Designing an antibody against a Methylobacterium DUF1508 protein

An alanine-rich helix offers a binder little to grip. Its methyl groups form a shallow, nonpolar surface, and covering that surface means also accommodating the polar and charged groups around it. This is the problem posed by our target, a DUF1508 domain-containing protein from Methylobacterium.

Target sequence: MHFQIRQDGDRWSWVLLGEADETIAESDQTFPSAAQASAAALAFAHLVARAGKSLTVTPSGTLPGTLL

Starting antibody Fv, heavy and light variable domains: VH: EVQLVESGGGLVQPGGSLRLSCVASGLLSPYYVMSWVRQAPGKGLEWVSAIFSRISQTYYSDSVKGRFTISRDSSMNTLYLQMDSLRVEDTAVYFCARQDLDIEGGGVDYYPYFEYWGQGTLVTVSS VL: QSVVTQPPSVSAAPGQKVTISCSGGSFNIGRFSVSWYQQLPGTAPKLLIYDNNKRPSGIPDRFSGSKSGTSATLDITGLQTGDEADYYCGTEGPGDSFFVFGGGTKLTVL

This is the structural model for those sequences.
């Protein structure tokens, strides 16, 4: 799995791709720069990592992206 | 409270290669951006390259794309810059710089700036 | 030359105020936050101002920043001889340009 930062016009977004390049998650907003999209991807990766450490069945907190 | 120490600078001929290192110490967060910033003799600051922690997303100035590669080794708290196909205009003091990211609140209003700086390492490209 | 411009030099007497300008466009300063750096002779840069007008711990309040439109300013009051340095502004660039510095301003305290 890896992140990809994508441009559409003058806006940027992130996607999380699986091993077969299938879309696993994507940002729920666009950003004015690639750097801001990257920081948002990092924030999402942090929330996912924290959810995985909580071995309980609880809803994830607010995530910056939308799981597909 | 974060210290950055660069090494690996020296004299190299045009077309040669060099690898710079930057070791971070102190109170280190796993969420950061680290950058290389250079300063040619008597000139201003030029941002060269940046890398985000964890996701390893990289950025390069147009002046170095395809010739320089930024990387990191988180187990050693070390940032690298592999410089290939060096040119005379790459002659500069190279600084390592760092920005810690506050992502605990889920905040994503990120703006780059350089919070911590090393003292620099000199790269001279000359015949 | 840098797409973000600064005057090459400014000067003032001890105790006075100086203003250093940082001029850009709608796709850099007009869109993104500005930071300022002090570089004393022979040393590494140091962060003075981030997010347009915020001071990190240890920076005295006689250093202040502001931004309006596509321009930013650094004000230094109560000038001291130790303030003699080069000053750089910087901001995010357009597209995937992570950062751009201004050309720098040499402050002389006469």
């Amino acid at each position: 799995m890896h992140f990809q930062i994508r441009q559409d016009g003058d806006r940027w977004s992130w996607v999380l791709l699986g091993e077969a390049d299938e879309t696993i998650a994507e940002s729920d907003q666009t950003f004015p720069s690639a750097a801001q999209a990257s920081a948002a991807a990092l924030a999402f990766a942090h929330l996912v990592a924290r959810a995985g450490k909580s071995l309980t069945v609880t809803p994830s907190g607010t995530l910056p992206g939308t799981l597909l | 409270e974060v210290q950055l120490v660069e090494s690996g600078g020296g004299l190299v001929q045009p077309g040669g290669s060099l690898r710079l290192s930057c070791v971070a110490s102190g109170l280190l967060s796993p969420y950061y951006v680290m950058s290389w910033v250079r300063q040619a003799p008597g000139k201003g600051l030029e941002w060269v390259s940046a890398i985000f922690s964890r996701i390893s997303q990289t950025y390069y100035s147009d002046s170095v794309k395809g010739r320089f590669t930024i990387s990191r080794d988180s187990s050693m708290n070390t940032l690298y810059l592999q410089m290939d196909s060096l040119r005379v205009e790459d002659t500069a003091v190279y600084f390592c710089a760092r920005q810690d990211l506050d992502i605990e609140g889920g905040g994503v209003d990120y703006y780059p700036y350089f919070e911590y700086w090393g003292q620099g390492t000199l790269v001279t490209v000359s015949s | 030359q840098s797409v973000v411009t600064q005057p090459p030099s400014v000067s003032a007497a001890p105790g006075q105020k100086v203003t250093i300008s940082c001029s850009g466009g709608s796709f850099n300063i007009g869109r993104f936050s500005v930071s300022w750096y002090q570089q004393l002779p022979g040393t590494a840069p140091k962060l003075l101002i981030y997010d347009n007008n915020k001071r990190p711990s240890g920076i005295p309040d006689r250093f202040s920043g502001s931004k309006s439109g596509t321009s930013a300013t650094l004000d230094i009051t109560g000038l001291q001889t130790g303030d003699e340095a080069d000053y750089y502004c910087g901001t995010e660039g357009p597209g995937d340009s992570f950062f751009v510095f201004g050309g720098g301003t040499k402050l002389t305290v006469l």

All structures and binding effects here are computed, and none has been tested experimentally. Numbering runs sequentially along each chain. Antibody residues are marked heavy or light; unmarked residues belong to the target. The site centers on the helix from A34 to R50, beside loop residues D10, P32 and S33 and strand residues F3, I5 and W12. Each variant is built on the best design so far and compared with it.

Variant 1. Is predicted binding stronger or weaker with heavy V108M + light F32Y + light D96F?

Result: Stronger. In CDR-H3, heavy M108 reaches Q29, which valine only grazed, and its backbone hydrogen-bonds to Q36. In CDR-L1, light Y32 keeps the contacts with P32 and S33 and adds a hydrogen bond to the P32 backbone. In CDR-L3, light F96 puts a ring in place of a charge beside W12 and also reaches A34. Any of these may help, and all three carry forward.

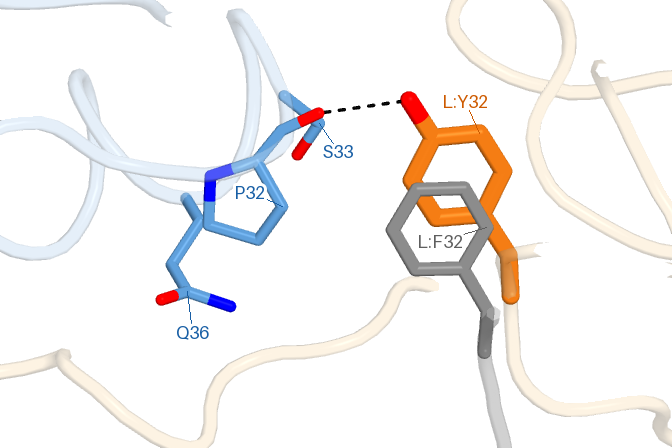
Light F32Y beside P32, S33 and Q36, with the old side chain gray, the new one orange and target residues blue. The close-ups each come from a single predicted structure, whose polar contacts are dashed; only those that persist from model to model count as bonds in the text.

Variant 2. Does heavy Y31D weaken the modeled interaction?

Result: No, it tightens. This CDR-H1 position still touches L42 and hydrogen-bonds to H46. Heavy F52 now reaches L42, while heavy R54 gains contact with A45 and a hydrogen bond to H46. The smaller aspartate may let these neighbors settle against the helix. The replacement is kept.

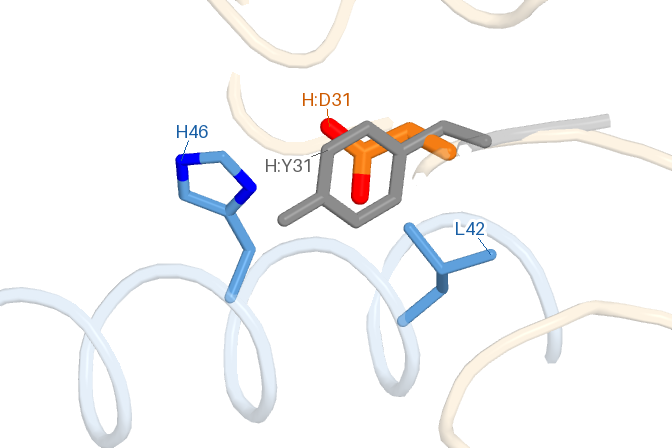
Heavy Y31D with target L42 and H46.

Variant 3. What does heavy G107F + light G95I do to predicted binding?

Result: It weakens binding greatly. Both glycines lay at the fringe of the interface. Heavy F107 now rests against A39 and A43, light I95 only brushes Q7 and W12, and heavy M108 loses Q29. One or both loops may need glycine's small size or backbone freedom. Both glycines stay.

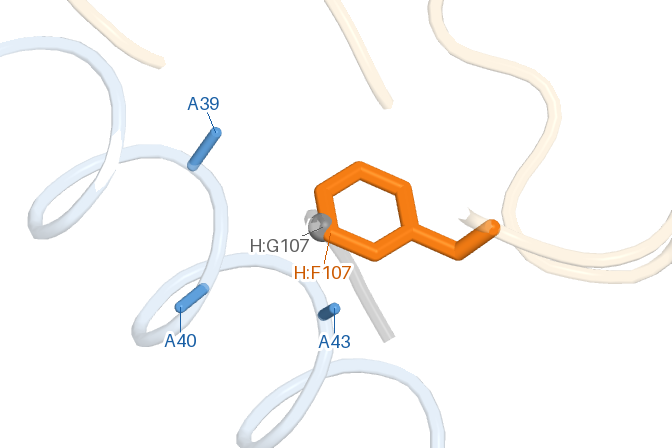
Heavy G107F near A39, A40 and A43, with the old binder laid onto the new pose.

Variant 4. How does heavy Y32V + light R31Y + light Y32D affect computed affinity?

Result: Affinity falls sharply. The variant has no reliable modeled position on the target, so its contacts are unknown. It gives up the light R31 salt bridge to D10 and the light Y32 ring that lay against S33 and bonded to the P32 backbone. Those losses look costlier than that of heavy Y32, which only skimmed L42. The variant is dropped.

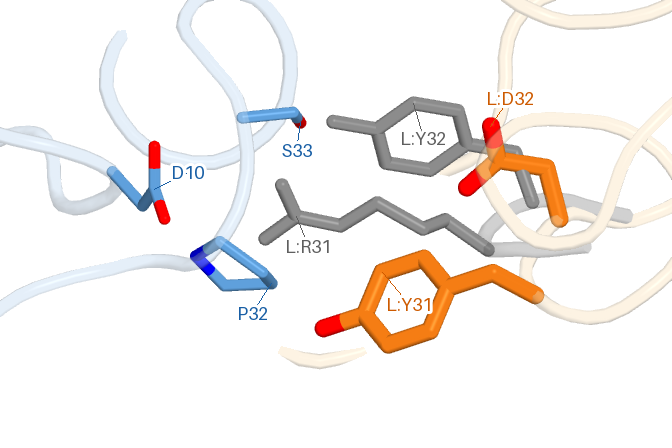
Light Y32D and light R31Y with target D10, P32 and S33.

Variant 5. Should we expect stronger or weaker binding from heavy G107R + light E92R + light F96R?

Result: Much weaker, with no trustworthy model of the complex. Light E92 had hydrogen-bonded to S33, light F96 had covered W12 and A34, and heavy G107 had skirted the helix alanines. Long, positively charged side chains probably suit this largely uncharged surface poorly. None is kept.

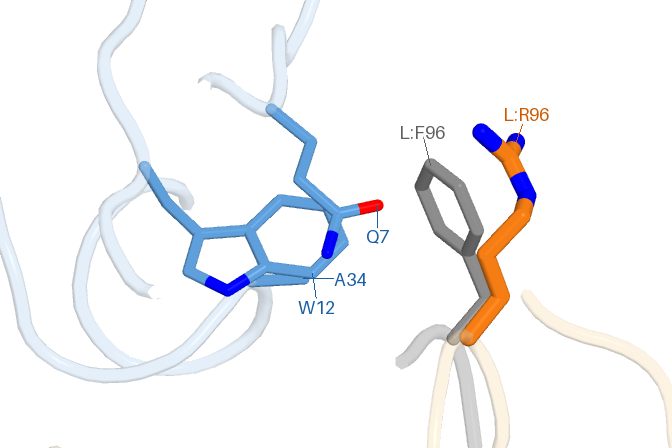
Light F96R near Q7, W12 and A34, with the variant laid onto the earlier design's pose.

Variant 6. Is heavy P112F predicted to weaken the interaction?

Result: No, it is essentially unaffected. The CDR-H3 proline hardly reached A35, whereas phenylalanine contacts A35, Q36 and A39. Heavy E104 and light E92 also gain contacts, but heavy Y110 loses A35 and heavy M108 loses Q29. Gains and losses seem to cancel, and proline stays.

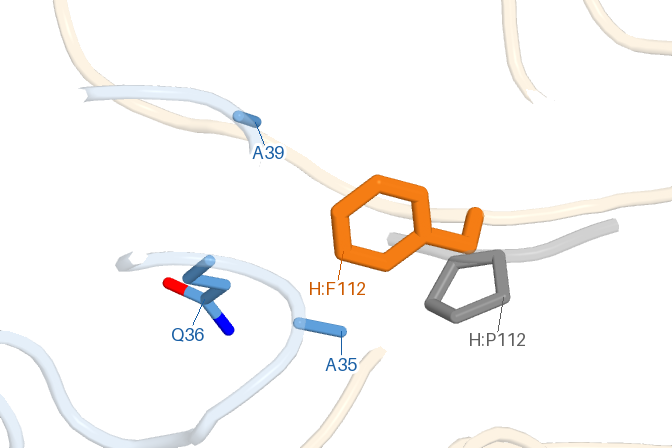
Heavy P112F with target A35, Q36 and A39.

Variant 7. What does heavy S53I + heavy G106F do to modeled binding?

Result: It weakens binding severely. In CDR-H2, heavy I53 loses the serine's faint touch on L42. Heavy F106 reaches L47 and P64, away from the alanines that glycine bordered. Meanwhile heavy F52 loses A35 and L42, and heavy R54 loses A45, suggesting that added bulk disturbs the central fit. Neither replacement is kept.

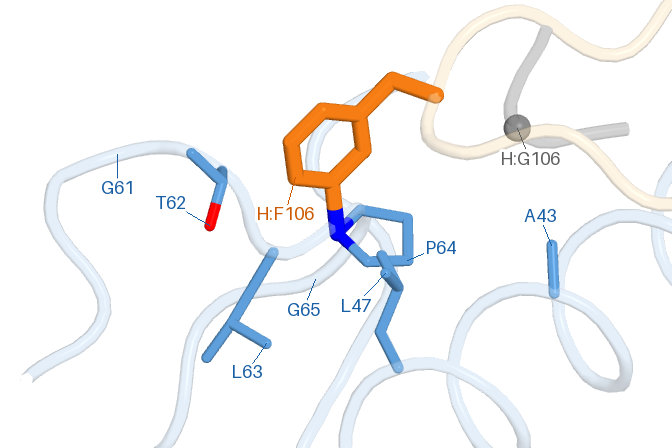
Heavy G106F near target A43, L47 and P64.

Variant 8. What is the predicted effect of heavy S56G + heavy Y59M on affinity?

Result: Affinity increases. Heavy position 56 has no lasting target contact before or after. Heavy Y59 hydrogen-bonded to S38 and the A34 backbone; methionine gives up those bonds and lies against A34 and A35. Light F96 also gains I5, and light E92 bonds to Q36. A flexible nonpolar side chain may suit the alanines, though the glycine could also help CDR-H2 adjust. Both carry forward.

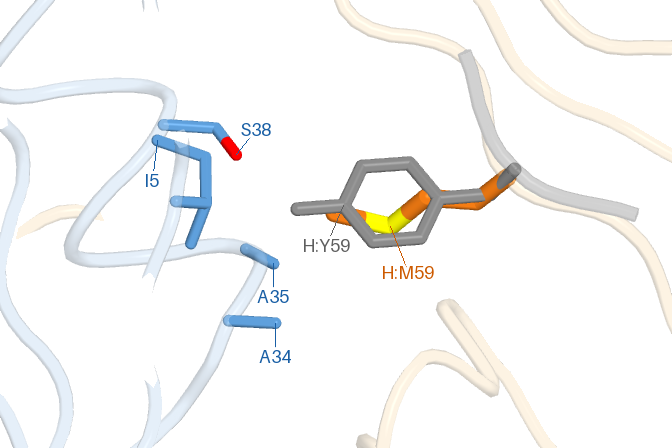
Heavy Y59M with target I5, A34, A35 and S38.

Variant 9. Stronger or weaker: what is predicted for heavy Y32W + heavy R54D + light Y32F?

Result: Far weaker. Heavy R54 lay along L42, A45 and H46 and hydrogen-bonded to H46; the short aspartate scarcely reaches L42. Heavy W32 finds no stable contact. Light F32 keeps its packing but lacks the hydroxyl for the P32 backbone, and the light R31 salt bridge also disappears. With losses on both chains, no single cause stands out. The variant is rejected.

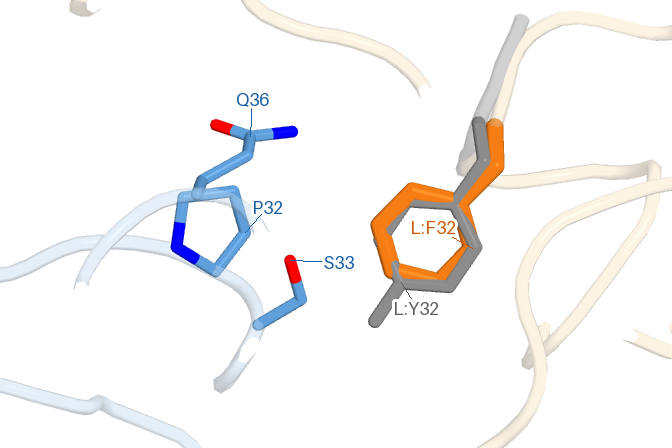
Light Y32F with target P32, S33 and Q36.

Variant 10. Does heavy Q57D + heavy E104D + light F96D weaken the computed interaction?

Result: Yes, greatly, and the complex cannot be modeled with confidence. Heavy Q57 touched I5, and light F96 covered I5, W12 and A34, a nonpolar patch where carboxylates would be costly to bury. Heavy E104 bonded to H46 and formed a salt bridge with R50, which aspartate may be too short to maintain. All three are discarded.

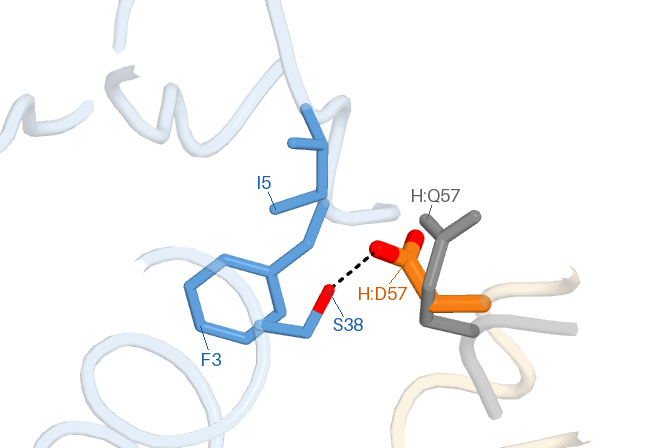
Heavy Q57D with target F3, I5 and S38.

Variant 11. What does light E92A do to predicted binding?

Result: It weakens binding sharply. The CDR-L3 glutamate accepted hydrogen bonds from S33 and Q36, and alanine makes no persistent contact. New contacts from heavy I55 and heavy M108 do not compensate. As the only replacement, it points to this polar anchor at the start of the helix as important. Glutamate stays.

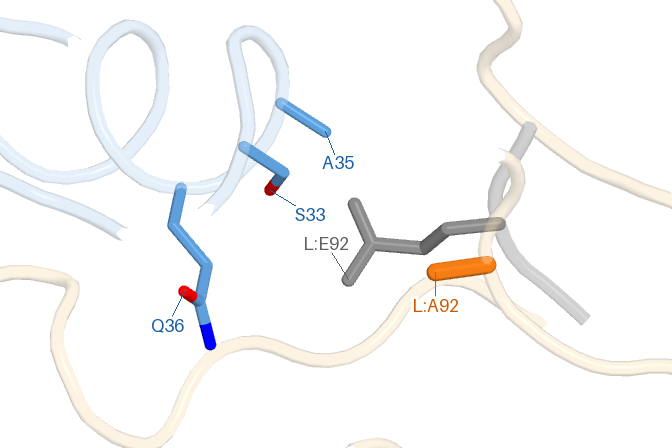
Light E92A with target S33, A35 and Q36.

Variant 12. How does modeled affinity respond to heavy I103K + light F96L?

Result: It drops steeply. Heavy I103 nestled among L42, A43, H46 and L47, but lysine retains only H46. Light L96 keeps W12 while losing I5 and A34. Both replacements shrink nonpolar coverage, and either could explain the decline. Neither carries forward.

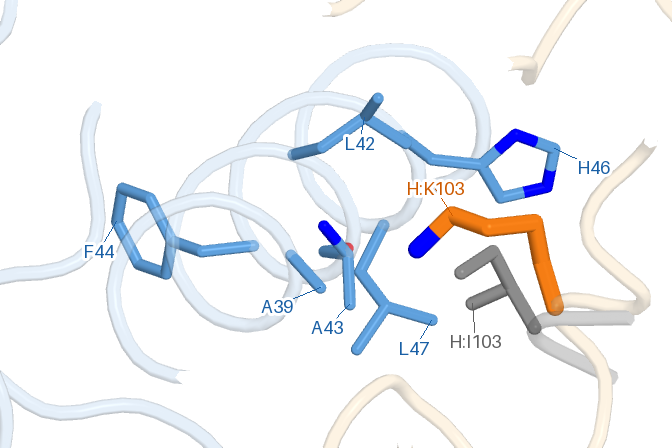
Heavy I103K near target L42, A43, H46 and L47.

Variant 13. Is binding expected to be stronger or weaker with heavy F52W + heavy Q57P + light E92D?

Result: Much weaker. Heavy W52 meets the same residues as phenylalanine: A35, S38, A39 and L42. Heavy P57 adds F3, S38 and A41 to its I5 contact. However, the shorter light D92 holds S33 without Q36, and heavy D31 loses L42 and H46. The antibody may shift to accommodate the new rings, sacrificing hydrogen bonds. The variant is set aside.

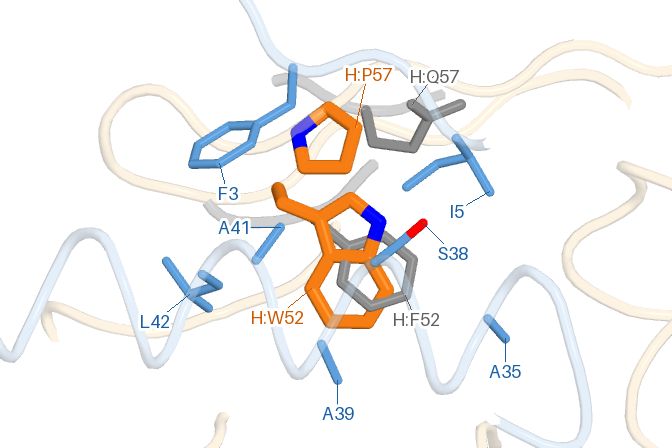
Heavy F52W and heavy Q57P near target F3, I5, A35, S38 and L42.

Variant 14. Does heavy I55L + light F96L weaken the predicted interaction?

Result: Yes, by a wide margin. Heavy L55 keeps F3 and A41 but trades S38 for L42, while its CDR-H2 neighbors lose contacts with L42, A45 and I5. Light L96 again holds only W12. Both positions remain hydrophobic, so side-chain shape probably matters in at least one. The earlier residues stay.

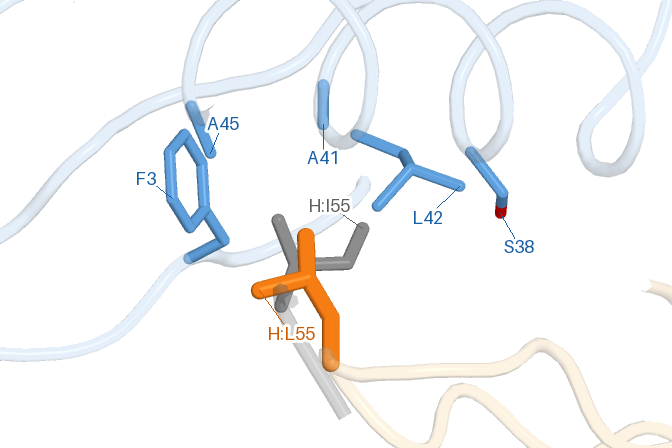
Heavy I55L near target F3, S38, A41 and L42.

Variant 15. What does heavy S53T + heavy Y110F + light R31T do to computed binding?

Result: It weakens binding greatly. Heavy T53 skims L42 as serine did, and heavy F110 preserves the contacts with A35, Q36 and A39. Light T31 loses the salt bridge to D10, and heavy R54 slips off L42. The missing charge pair is a plausible cause, though it is not tested alone. Nothing is retained.

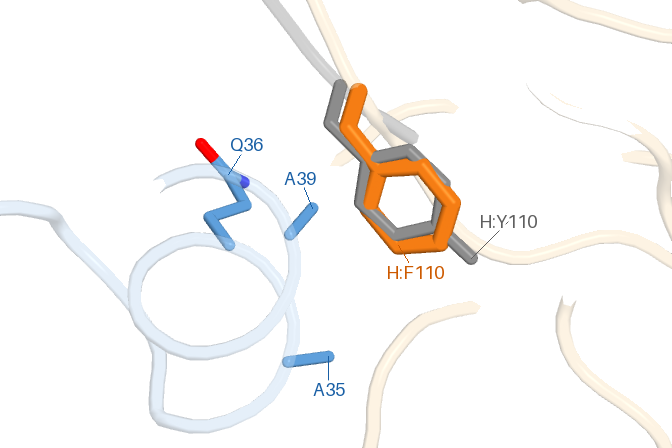
Heavy Y110F with target A35, Q36 and A39.

Variant 16. What effect is heavy Q57W + heavy E104H predicted to have on affinity?

Result: A large decrease. Heavy W57 keeps I5, adds Q4 and hydrogen-bonds to S38, but nearby heavy M59 loses A34 and A35. Heavy H104 lacks glutamate's negative charge and holds neither H46 nor R50. Crowding in CDR-H2, the lost salt bridge or both may be responsible. The variant is dropped.

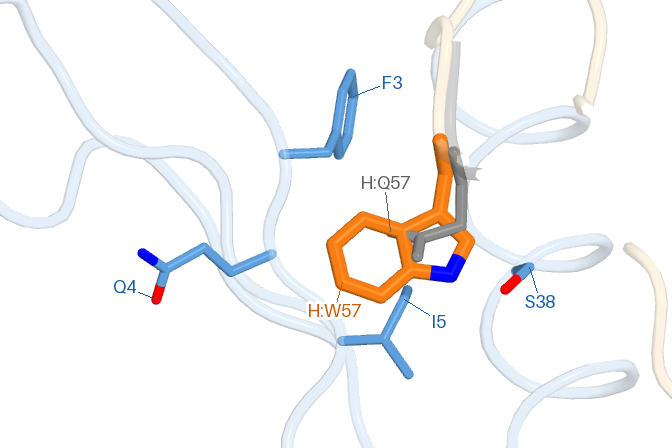
Heavy Q57W with target F3, Q4, I5 and S38.

Variant 17. Is modeled binding stronger or weaker with heavy I55L + light Y32I + light F96Y?

Result: Far weaker, and the antibody's placement is too uncertain to read contacts. Light I32 lacks the ring and hydroxyl that engaged P32 and S33. Light Y96 brings a hydroxyl to the nonpolar patch at I5 and W12, and heavy L55 alters the branching that fitted F3, S38 and A41. Their shares cannot be separated, and none is kept.

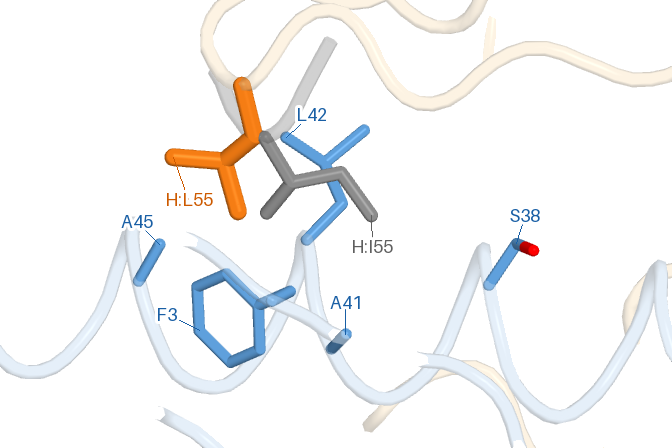
Heavy I55L beside target F3, S38, A41, L42 and A45.

Variant 18. Does heavy L101N weaken the predicted interaction?

Result: Yes, it does. The CDR-H3 leucine rested against A39 and L42, while asparagine keeps no consistent contact. The two are similar in size, so the likely problem is an amide facing side chains that cannot hydrogen-bond to it. Leucine stays.

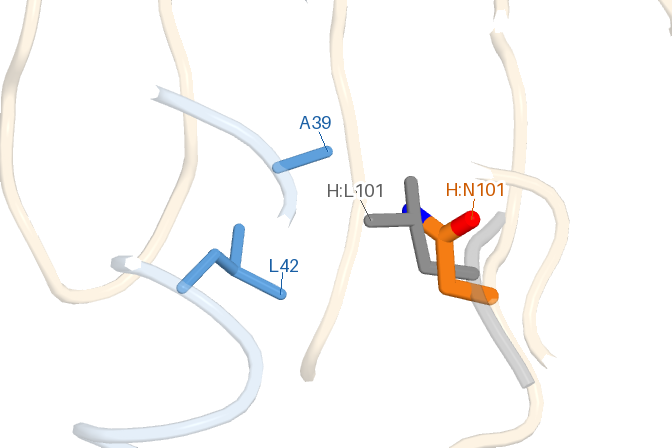
Heavy L101N with target A39 and L42.

The best design overall is variant 8, which carries heavy Y31D + S56G + Y59M + V108M and light F32Y + D96F. Its interface is modeled with confidence, and it is predicted to bind far better than the start.

Final sequences: VH: EVQLVESGGGLVQPGGSLRLSCVASGLLSPDYVMSWVRQAPGKGLEWVSAIFSRIGQTMYSDSVKGRFTISRDSSMNTLYLQMDSLRVEDTAVYFCARQDLDIEGGGMDYYPYFEYWGQGTLVTVSS VL: QSVVTQPPSVSAAPGQKVTISCSGGSFNIGRYSVSWYQQLPGTAPKLLIYDNNKRPSGIPDRFSGSKSGTSATLDITGLQTGDEADYYCGTEGPGFSFFVFGGGTKLTVL

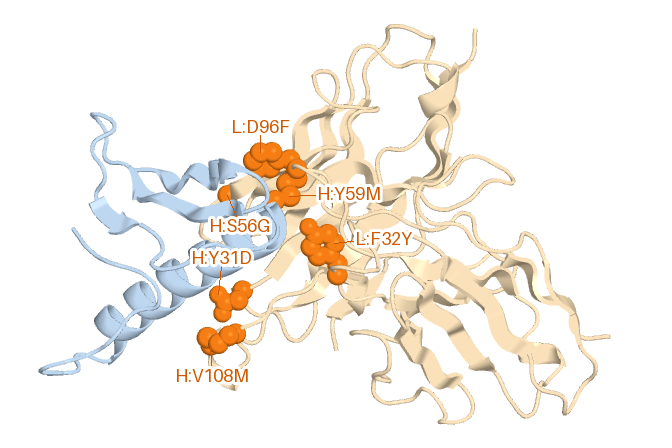
The final complex, with the target pale blue, the binder pale orange and side chains that differ from the start as orange spheres.

What does this target want? The predictions favor close nonpolar coverage of the helix, from heavy F52, M59, L101, I103 and Y110 and light F98. Toward the strands, they favor branched heavy I55 at F3 and aromatic light F96 at I5 and W12.

Around that core, they favor polar side chains matched to their partners. Light E92 accepts hydrogen bonds from S33 and Q36, light Y32 donates one to the P32 backbone, and light R31 pairs with D10. Farther along the helix, heavy D31, R54 and E104 surround H46, and heavy E104 also pairs with R50. Single replacements support heavy D31, heavy L101 and light E92 directly; the other preferences are inferred from combined changes and modeled contacts.

The predictions argue against putting polar or charged groups on the nonpolar patches, shortening or removing the polar anchors, and filling the CDR3 glycine positions with bulk. A new contact appears worthwhile only if its neighbors keep their fit.